# Mutating an antibody Fv against Actinodefensin-associated protein B

The target was Actinodefensin-associated protein B: MTAPARNPSGRFVLGPRVRLTWLPFGGAVLLNEKTLALAECVEEDAAVMGRLLAGERPDPGDPDVRRVVRDLLTSQWLVVTDEAK

The starting Fv, numbered sequentially along each chain: VH: QVQLQQSGPRLVRPSQTLSLTCAISGDSVSRRSFGWSWIRQSPSRGLEWLGRTYLRFSWKNDYAVSVKSRITVNPDTSRNQFTLQLNSVTPEDTALYYCAREKIHFIAEFSSVIDYWGQGTLVTVSS VL: QSALTQPASVSGSPGQSITISCTGTSSDIGSGKFVNWYQQHPDKAPKVLLYEDSERASGVSSRFSGSKSGNTASLTISGLQAEDQADYHCSSLDSNGRVVFGGGTKLTVL

Backbone model:
Amino acid sequence: MTAPARNPSGRFVLGPRVRLTWLPFGGAVLLNEKTLALAECVEEDAAVMGRLLAGERPDPGDPDVRRVVRDLLTSQWLVVTDEAK
Amino acid sequence: QVQLQQSGPRLVRPSQTLSLTCAISGDSVSRRSFGWSWIRQSPSRGLEWLGRTYLRFSWKNDYAVSVKSRITVNPDTSRNQFTLQLNSVTPEDTALYYCAREKIHFIAEFSSVIDYWGQGTLVTVSS
Amino acid sequence: QSALTQPASVSGSPGQSITISCTGTSSDIGSGKFVNWYQQHPDKAPKVLLYEDSERASGVSSRFSGSKSGNTASLTISGLQAEDQADYHCSSLDSNGRVVFGGGTKLTVL
Repeated sequence: MTAPARNPSGRFVLGPRVRLTWLPFGGAVLLNEKTLALAECVEEDAAVMGRLLAGERPDPGDPDVRRVVRDLLTSQWLVVTDEAK
Repeated sequence: QVQLQQSGPRLVRPSQTLSLTCAISGDSVSRRSFGWSWIRQSPSRGLEWLGRTYLRFSWKNDYAVSVKSRITVNPDTSRNQFTLQLNSVTPEDTALYYCAREKIHFIAEFSSVIDYWGQGTLVTVSS
Repeated sequence: QSALTQPASVSGSPGQSITISCTGTSSDIGSGKFVNWYQQHPDKAPKVLLYEDSERASGVSSRFSGSKSGNTASLTISGLQAEDQADYHCSSLDSNGRVVFGGGTKLTVL
């Protein structure tokens, strides 16, 4: 069973209690302050995440973008909201 | 374009250490998007992943259980290469050895795919 | 044995479709770990065909497709051609992030 492709229509924001830290040489770290879960976004994935948080719509034809969106949403590092930020 | 060029001896005596080097062009061994791994292939065992090195906060290593006590994979950032050392070899270590690049991801569960392979080095272990 | 199980060989005629299975356990494929597929022609290094269960690598024909259900992944090749004759290997990850391979499947195109 393959996961369906998704292209959310709302704005991407950080999940509840998620702290984002950008790394000086590229990349990012995500921390859930409640669960203490930690994830590293490597340089190219962090760039995709940065564009999502800035309001860019993800390109559904780019498999790397699809993967990054899928992973950020399924792990609740990002969530989609209908409100503009 | 990424290329992986292997070098090292093709004949090793039993009980000695097998050492192979993989030089990287078109990419950097310290790029955090990638792990650098060794895989071997023999008629009796097929493809067998041996281990990887990768940079996540600090350099990390993962090794196959079957060789864990004998293997070391090291990056060499100054020469942009990585190495395999396999200690105490026996004739059962005779195989075609590949170095490889793994595209790796950490956002969800760890995942990887081998997206470039070296040319292969046939290593024979015999006296 | 933590290796993934593949049939040793599969054959088909030009124009037909064939499917190669890759069966793991509840701790690898069955726990949702991704499956990758590699094609290897004689005397060549393997090359990636599919990753993340069903994503095609750059330049790979749409005749190659992948699926996964439970502990089993499948590679389907439609419209078989002579150049598809090769060894096919599946891989996944164990619970500790180590790569595990299937035993390989030799595809013969008759």

All structures and binding outcomes here are computational predictions, and none was measured in an assay.

## Variant 1: heavy-chain R56H/I104V

Heavy-chain R56H/I104V was predicted to boost binding over the starting design and became the current lead. In CDR-H2, Arg56 had packed against target Glu40 and formed a salt bridge with it. The shorter His56 kept the packing, while heavy-chain Arg32 took over the salt bridge, so the carboxylate still had a positive partner. Position 104 in CDR-H3 made no lasting contact as either residue. The rearrangement around target Glu40 may explain the gain, but neither mutation was tested alone.

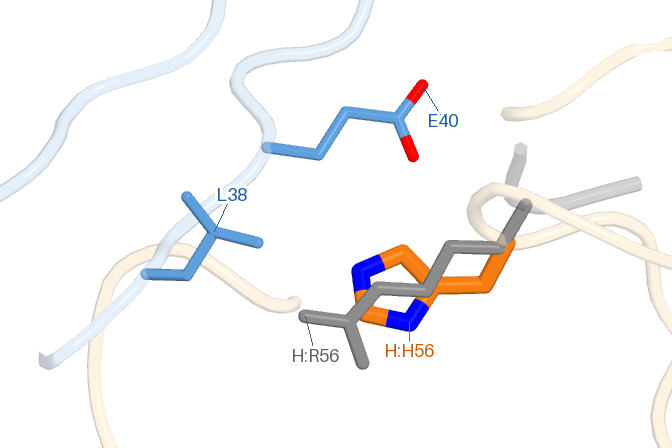
Heavy-chain R56H, with the old side chain in gray, the new one in orange, and target Leu38 and Glu40 in blue. The close-ups each come from a single predicted structure, whose polar contacts are dashed; the text follows the consensus of the predictions, so the two can differ.

## Variant 2: heavy-chain R31S/F106Y/D115N

With heavy-chain R31S/F106Y/D115N, computed binding went down, and the current lead stayed. Ser31 in CDR-H1 lost the salt bridge from Arg31 to target Glu44. In CDR-H3, Phe106 had only grazed target Ala39 and Glu40, whereas Tyr106 rested on Val42. Position 115 had no stable contact before or after.

Elsewhere, heavy-chain His105 gained a hydrogen bond to target Asp45 and light-chain Glu52 a salt bridge to target Arg67, but light-chain Phe34 left target Arg70. In this background, the losses apparently outweighed the gains.

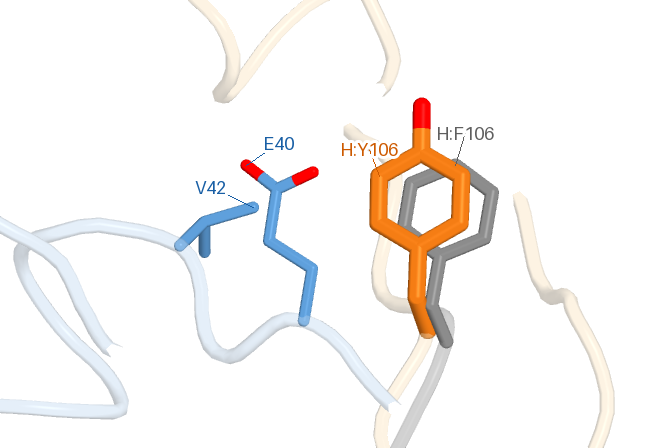
Heavy-chain F106Y beside target Glu40 and Val42.

## Variant 3: heavy-chain R31N, light-chain F34Y/E55L

Heavy-chain R31N with light-chain F34Y/E55L was predicted to be strongly deleterious and was dropped. Heavy-chain Asn31 gave up the salt bridge to target Glu44. In CDR-L2, Leu55 lay against target Pro63 where Glu55 had paired with Arg66. In CDR-L1, Tyr34 hydrogen-bonded to target Arg70 in place of the earlier ring packing. Removing charge pairs from both chains at once plausibly cost more than the new contacts returned.

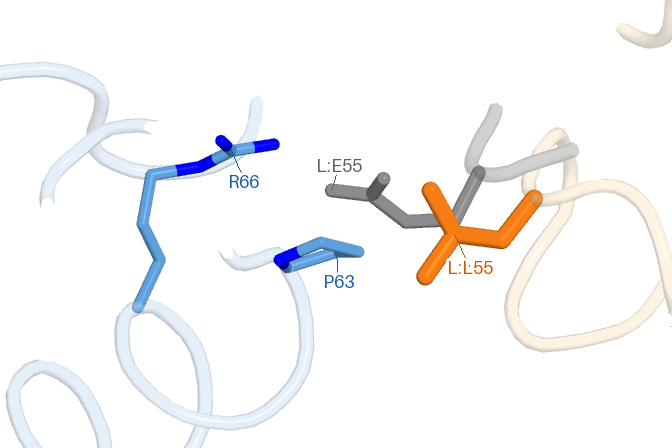
Light-chain E55L with target Pro63 and Arg66.

## Variant 4: heavy-chain R31H/R32K/I107M

Computed binding fell sharply with heavy-chain R31H/R32K/I107M. The variant could not be placed reliably on the target, so only the old contacts could be read. In the current lead, CDR-H1 Arg31 and Arg32 paired with target Glu44 and Glu40, respectively. Ile107 in CDR-H3 nestled among target Cys41, Asp45, Asp71 and Leu72, and its backbone hydrogen-bonded to Trp77. A longer, unbranched methionine may have fitted that site poorly, though the arginine replacements could also have contributed.

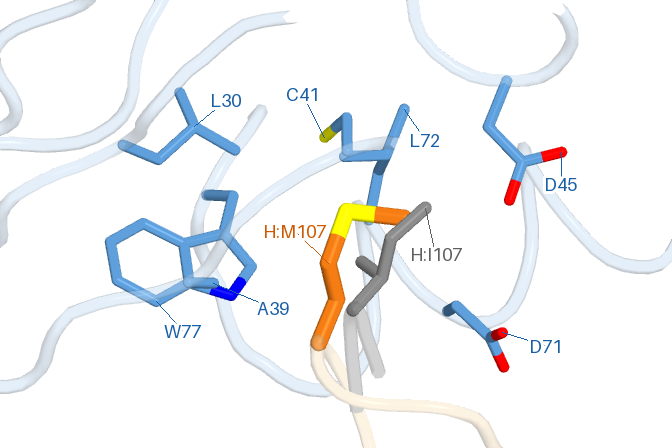
Heavy-chain I107M among target residues including Cys41, Asp45, Asp71, Leu72 and Trp77.

## Variant 5: heavy-chain K60R/E109G/D115N

Heavy-chain K60R/E109G/D115N was predicted to be beneficial, and all three mutations entered the current lead. Neither position 60 in CDR-H2 nor positions 109 and 115 in CDR-H3 touched the target consistently, before or after, so the contacts did not explain the gain. Removing negative charge might have suited a loop approaching acidic target residues, or glycine might have relaxed its backbone, but both ideas were conjecture.

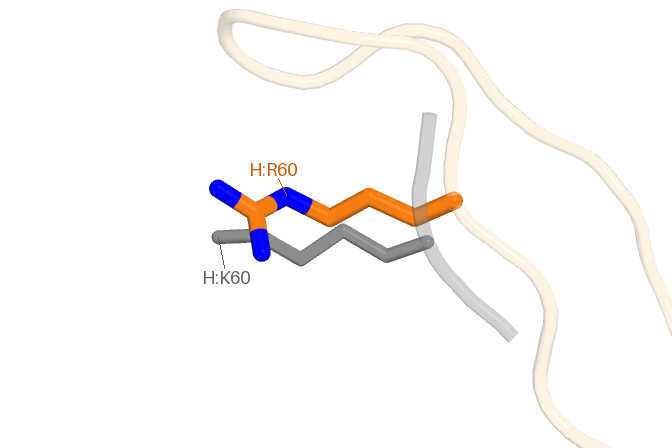
Heavy-chain K60R, with no target residue near enough to draw.

## Variant 6: heavy-chain S58Q, light-chain D28N

Heavy-chain S58Q with light-chain D28N was predicted to be roughly neutral and was not kept. These CDR-H2 and CDR-L1 positions lacked persistent contacts in either form. Elsewhere, heavy-chain Lys103 gained a salt bridge to target Glu44 and heavy-chain His105 a hydrogen bond to target Asp45. Extra polar contacts in a model therefore did not guarantee better computed binding.

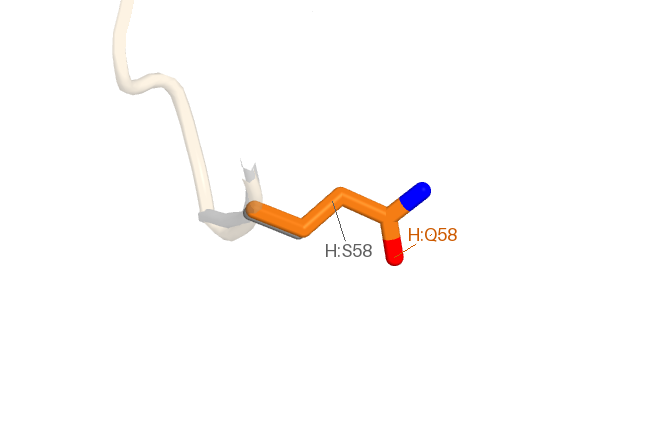
Heavy-chain S58Q, with no target residue within drawing range.

## Variant 7: heavy-chain S33P/H56D, light-chain S54W

Combining heavy-chain S33P/H56D with light-chain S54W was predicted to diminish binding greatly. Ser33 in CDR-H1 had hydrogen-bonded to target Glu44. Proline, which cannot donate such a bond, leaned on target Val42 instead, and heavy-chain Arg31 also lost its bridge to Glu44. Heavy-chain His56 had packed against and hydrogen-bonded to target Glu40, whereas Asp56 put a like charge beside it. Light-chain position 54 made no firm contact either way. Repulsion and lost partners for the target's acids were the likely causes.

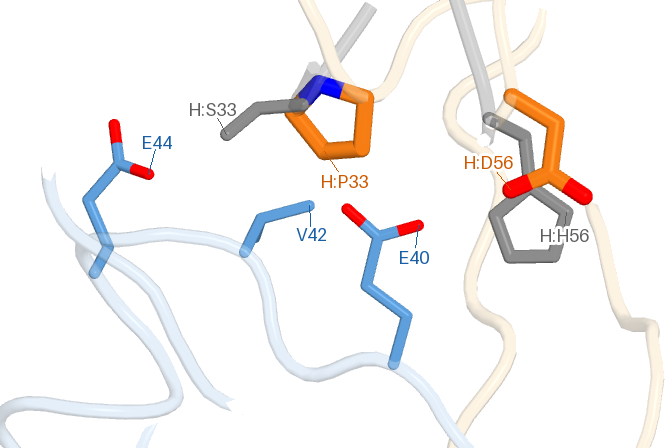
Heavy-chain S33P/H56D with target Glu40, Val42 and Glu44.

## Variant 8: heavy-chain R31S/F106Y, light-chain G97N

Computed binding went up with heavy-chain R31S/F106Y plus light-chain G97N, making this the current lead. Heavy-chain Tyr106 extended the ring's packing from target Val42 to Glu40 as well. Heavy-chain Ser31 again surrendered the salt bridge to target Glu44, but heavy-chain Lys103 now supplied one, and neighbouring His105 gained a hydrogen bond to target Asp45. Position 97 in CDR-L3 had no lasting contact as glycine or asparagine.

R31S/F106Y had also appeared in variant 2, with the opposite outcome. There, Lys103 had not stepped in and light-chain Phe34 had lost its packing, which suggested that the pair's effect depended on the surrounding sequence.

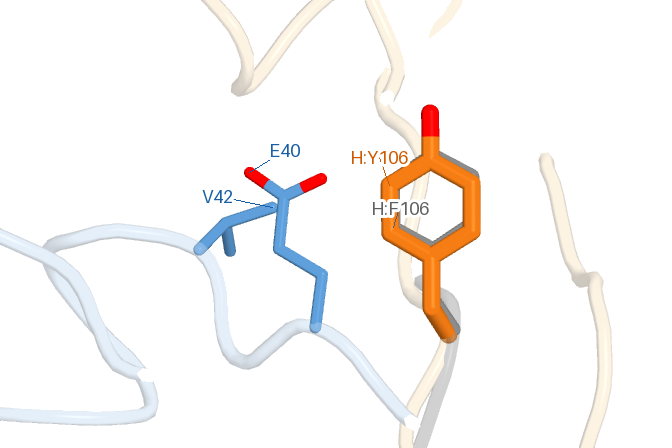
Heavy-chain F106Y with target Glu40 and Val42.

## Variant 9: heavy-chain S33F, light-chain E55M

Heavy-chain S33F with light-chain E55M was predicted to be highly deleterious, and no trustworthy bound structure emerged. Bulky phenylalanine removed the hydroxyl that heavy-chain Ser33 had offered target Glu44, while methionine removed the charge that light-chain Glu55 had offered target Arg66. Either hydrophobic replacement could have been responsible.

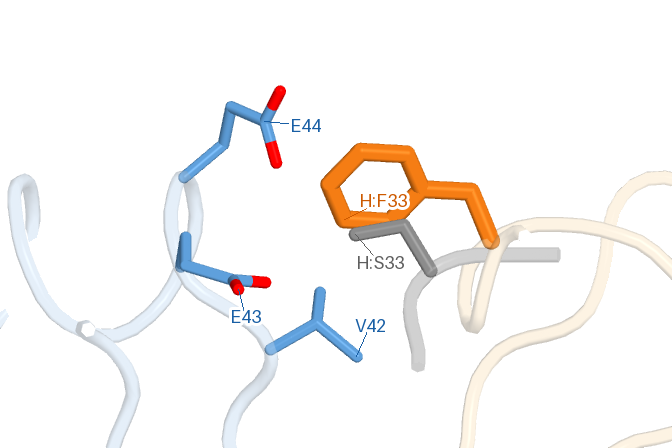
Heavy-chain S33F near target Val42, Glu43 and Glu44.

## Variant 10: heavy-chain Y106N/A108I

Heavy-chain Y106N/A108I sent computed binding far down and left the binding geometry uncertain. In the current lead, CDR-H3 Tyr106 covered target Glu40 and Val42, and Ala108 sat against target Asp71. Asparagine may have been too small to replace the ring, or isoleucine too bulky for the alanine's space.

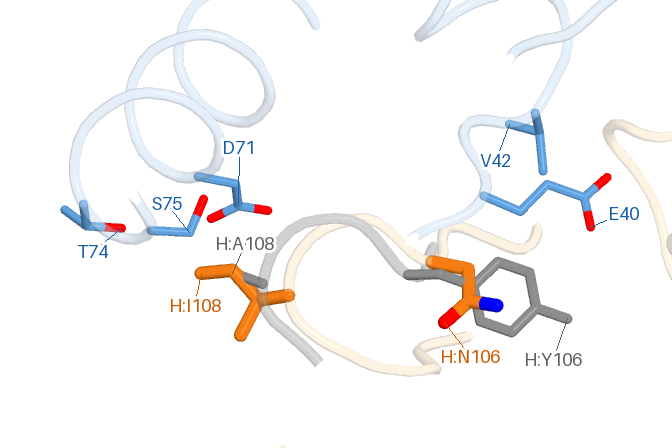
Heavy-chain Y106N/A108I with target Glu40, Val42, Asp71, Thr74 and Ser75.

## Variant 11: heavy-chain F34H/V104L/Y106F

Heavy-chain F34H/V104L/Y106F was predicted to diminish binding. In CDR-H3, Phe106 held on to target Val42 but not Glu40, Leu104 lost the faint contact of Val104 with target Val42, and His105 lost its hydrogen bond to target Asp45. Heavy-chain position 34 in CDR-H1 had no stable contact in either form. The result was consistent with a benefit from tyrosine in this background, without isolating it.

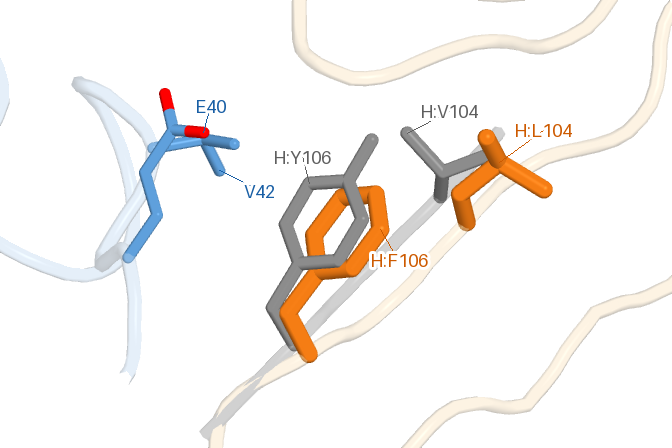
Heavy-chain V104L/Y106F beside target Glu40 and Val42.

## Variant 12: light-chain F34W/E52D/E55Y

With light-chain F34W/E52D/E55Y, computed binding dropped steeply. Trp34 still lay against target Arg70. In CDR-L2, Asp52 preserved the packing of Glu52 against target Arg67 and its bridge to Arg70, and added a bridge to Arg67. Tyr55 traded the salt bridge with target Arg66 for packing against Pro63, Arg67 and Arg70 and a hydrogen bond to Arg70.

Light-chain Tyr51 also gained hydrogen bonds to target Asp64, heavy-chain Ser33 met target Val42, and heavy-chain Phe57 left target Leu38. The losses at Arg66 and Leu38 may have mattered most, but the contacts did not readily explain so large a fall.

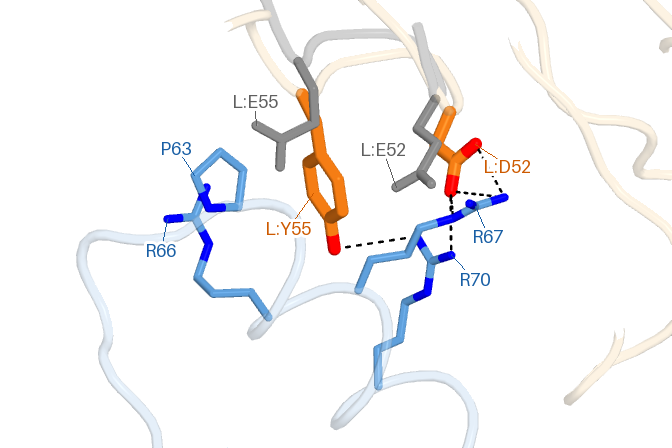
Light-chain E52D/E55Y with target Pro63, Arg66, Arg67 and Arg70.

## Variant 13: heavy-chain S33G/I107V, light-chain Y51R

Heavy-chain S33G/I107V with light-chain Y51R was predicted to be severely deleterious, and the complex could not be modelled with confidence. Glycine removed the hydroxyl facing target Glu44, and valine probably underfilled the site between target Cys41 and Leu72. Light-chain Tyr51, a framework residue, had only brushed target Pro63, but arginine there might have been repelled by the target's nearby arginines.

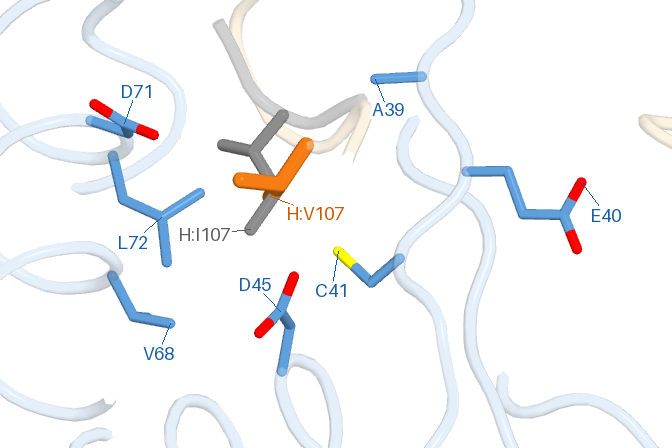
Heavy-chain I107V among target residues including Cys41, Asp45, Asp71 and Leu72.

## Variant 14: heavy-chain I107H, light-chain F34W

Pairing heavy-chain I107H with light-chain F34W was predicted to diminish binding sharply. His107 retained the isoleucine's contacts and added hydrogen bonds to target Asp45 and Asp71, plus a backbone-to-backbone bond with Glu40. Light-chain Trp34 stayed on target Arg70, and light-chain Glu52 gained a bridge to target Arg67. These contacts did not account for the outcome. Burying a polar imidazole may have cost more in desolvation than its bonds repaid, although the tryptophan, also present in variant 12, could have been at fault.

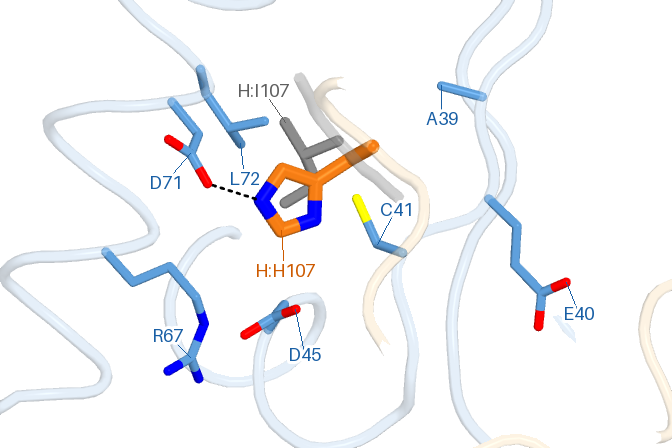
Heavy-chain I107H with target residues including Glu40, Cys41, Asp45, Asp71 and Leu72.

## Variant 15: heavy-chain H56K/F57H/H105F

Computed binding went down by a wide margin with heavy-chain H56K/F57H/H105F. In CDR-H2, Lys56 merely skimmed target Glu40, which His56 had packed against and hydrogen-bonded to. His57 also just grazed Glu40, abandoning the hydrophobic contact of Phe57 with target Leu38. In CDR-H3, Phe105 still rested on target Arg67 but lost the hydrogen bonds to Asp45 and Arg67, and Tyr106 slipped off target Glu40. Histidine seemed to suit positions 56 and 105 because it combined a compact ring with polar atoms.

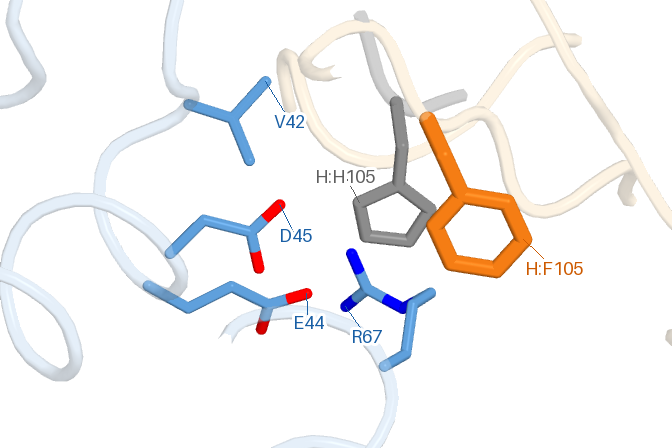
Heavy-chain H105F with target Val42, Glu44, Asp45 and Arg67.

## Variant 16: heavy-chain S33N/H105W, light-chain F34Y

Heavy-chain S33N/H105W with light-chain F34Y was predicted to be deleterious, leaving the current lead in place. Heavy-chain Asn33 touched target Glu44 without the serine's hydrogen bond, and heavy-chain Trp105 lay on target Arg67 without the histidine's bonds to Asp45 and Arg67. Light-chain Tyr34 swapped packing for a hydrogen bond to target Arg70, while light-chain Glu52 gained a bridge to target Arg67. These gains apparently could not offset the lost heavy-chain hydrogen bonds.

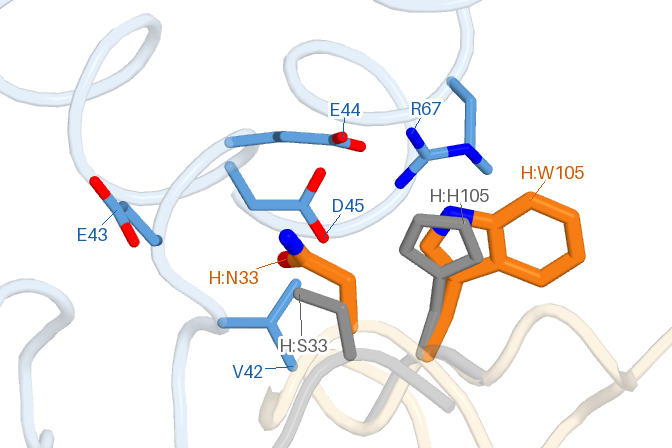
Heavy-chain S33N/H105W with target Val42, Glu43, Glu44, Asp45 and Arg67.

## The resulting design

Variant 8 was the best overall, with computed binding far above that of the starting design. It carried heavy-chain R31S/R56H/K60R/I104V/F106Y/E109G/D115N and light-chain G97N, and its interface was predicted with confidence.

Its sequence: VH: QVQLQQSGPRLVRPSQTLSLTCAISGDSVSSRSFGWSWIRQSPSRGLEWLGRTYLHFSWRNDYAVSVKSRITVNPDTSRNQFTLQLNSVTPEDTALYYCAREKVHYIAGFSSVINYWGQGTLVTVSS VL: QSALTQPASVSGSPGQSITISCTGTSSDIGSGKFVNWYQQHPDKAPKVLLYEDSERASGVSSRFSGSKSGNTASLTISGLQAEDQADYHCSSLDSNNRVVFGGGTKLTVL

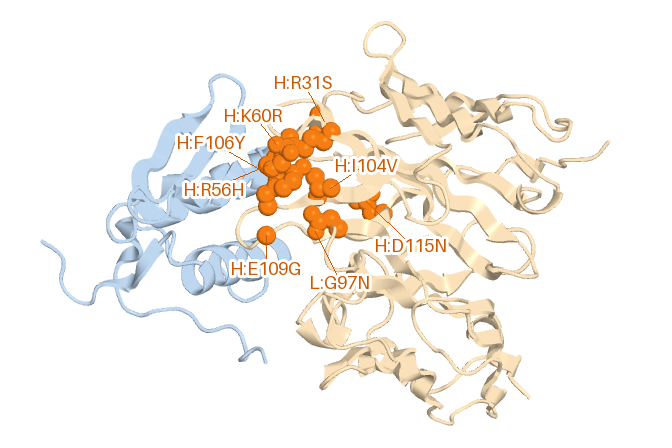
The whole final complex, with the target in pale blue, the binder in pale orange, and side chains that differ from the start as orange spheres.

## What the predictions favored

Because mutations always came in groups, the preferences at single positions remained inferences. In heavy-chain CDR-H3, the predictions favored branched, hydrophobic Ile107 among target Cys41, Asp45, Asp71 and Leu72. Beside it they favored small Ala108 against target Asp71, aromatic Tyr106 over target Glu40 and Val42, and His105 hydrogen-bonding to target Asp45 and Arg67.

The target's acidic patch was best met by heavy-chain donors and positive charge: His56 at Glu40, and Ser33 and Lys103 at Glu44, with aromatic Phe57 covering nearby Leu38. Heavy-chain Arg31 appeared dispensable when Lys103 took its place. The target's basic helix was best met by light-chain acids, Glu55 at Arg66 and Glu52 at Arg67 and Arg70, with Phe34 lying against Arg70.

The predictions disfavored variants that put an acid beside target Glu40, removed the charge of light-chain Glu55, enlarged light-chain Phe34, or replaced heavy-chain Ser33, His105 or Ile107. Preserving these matches of size and charge served predicted binding better than simply adding contacts.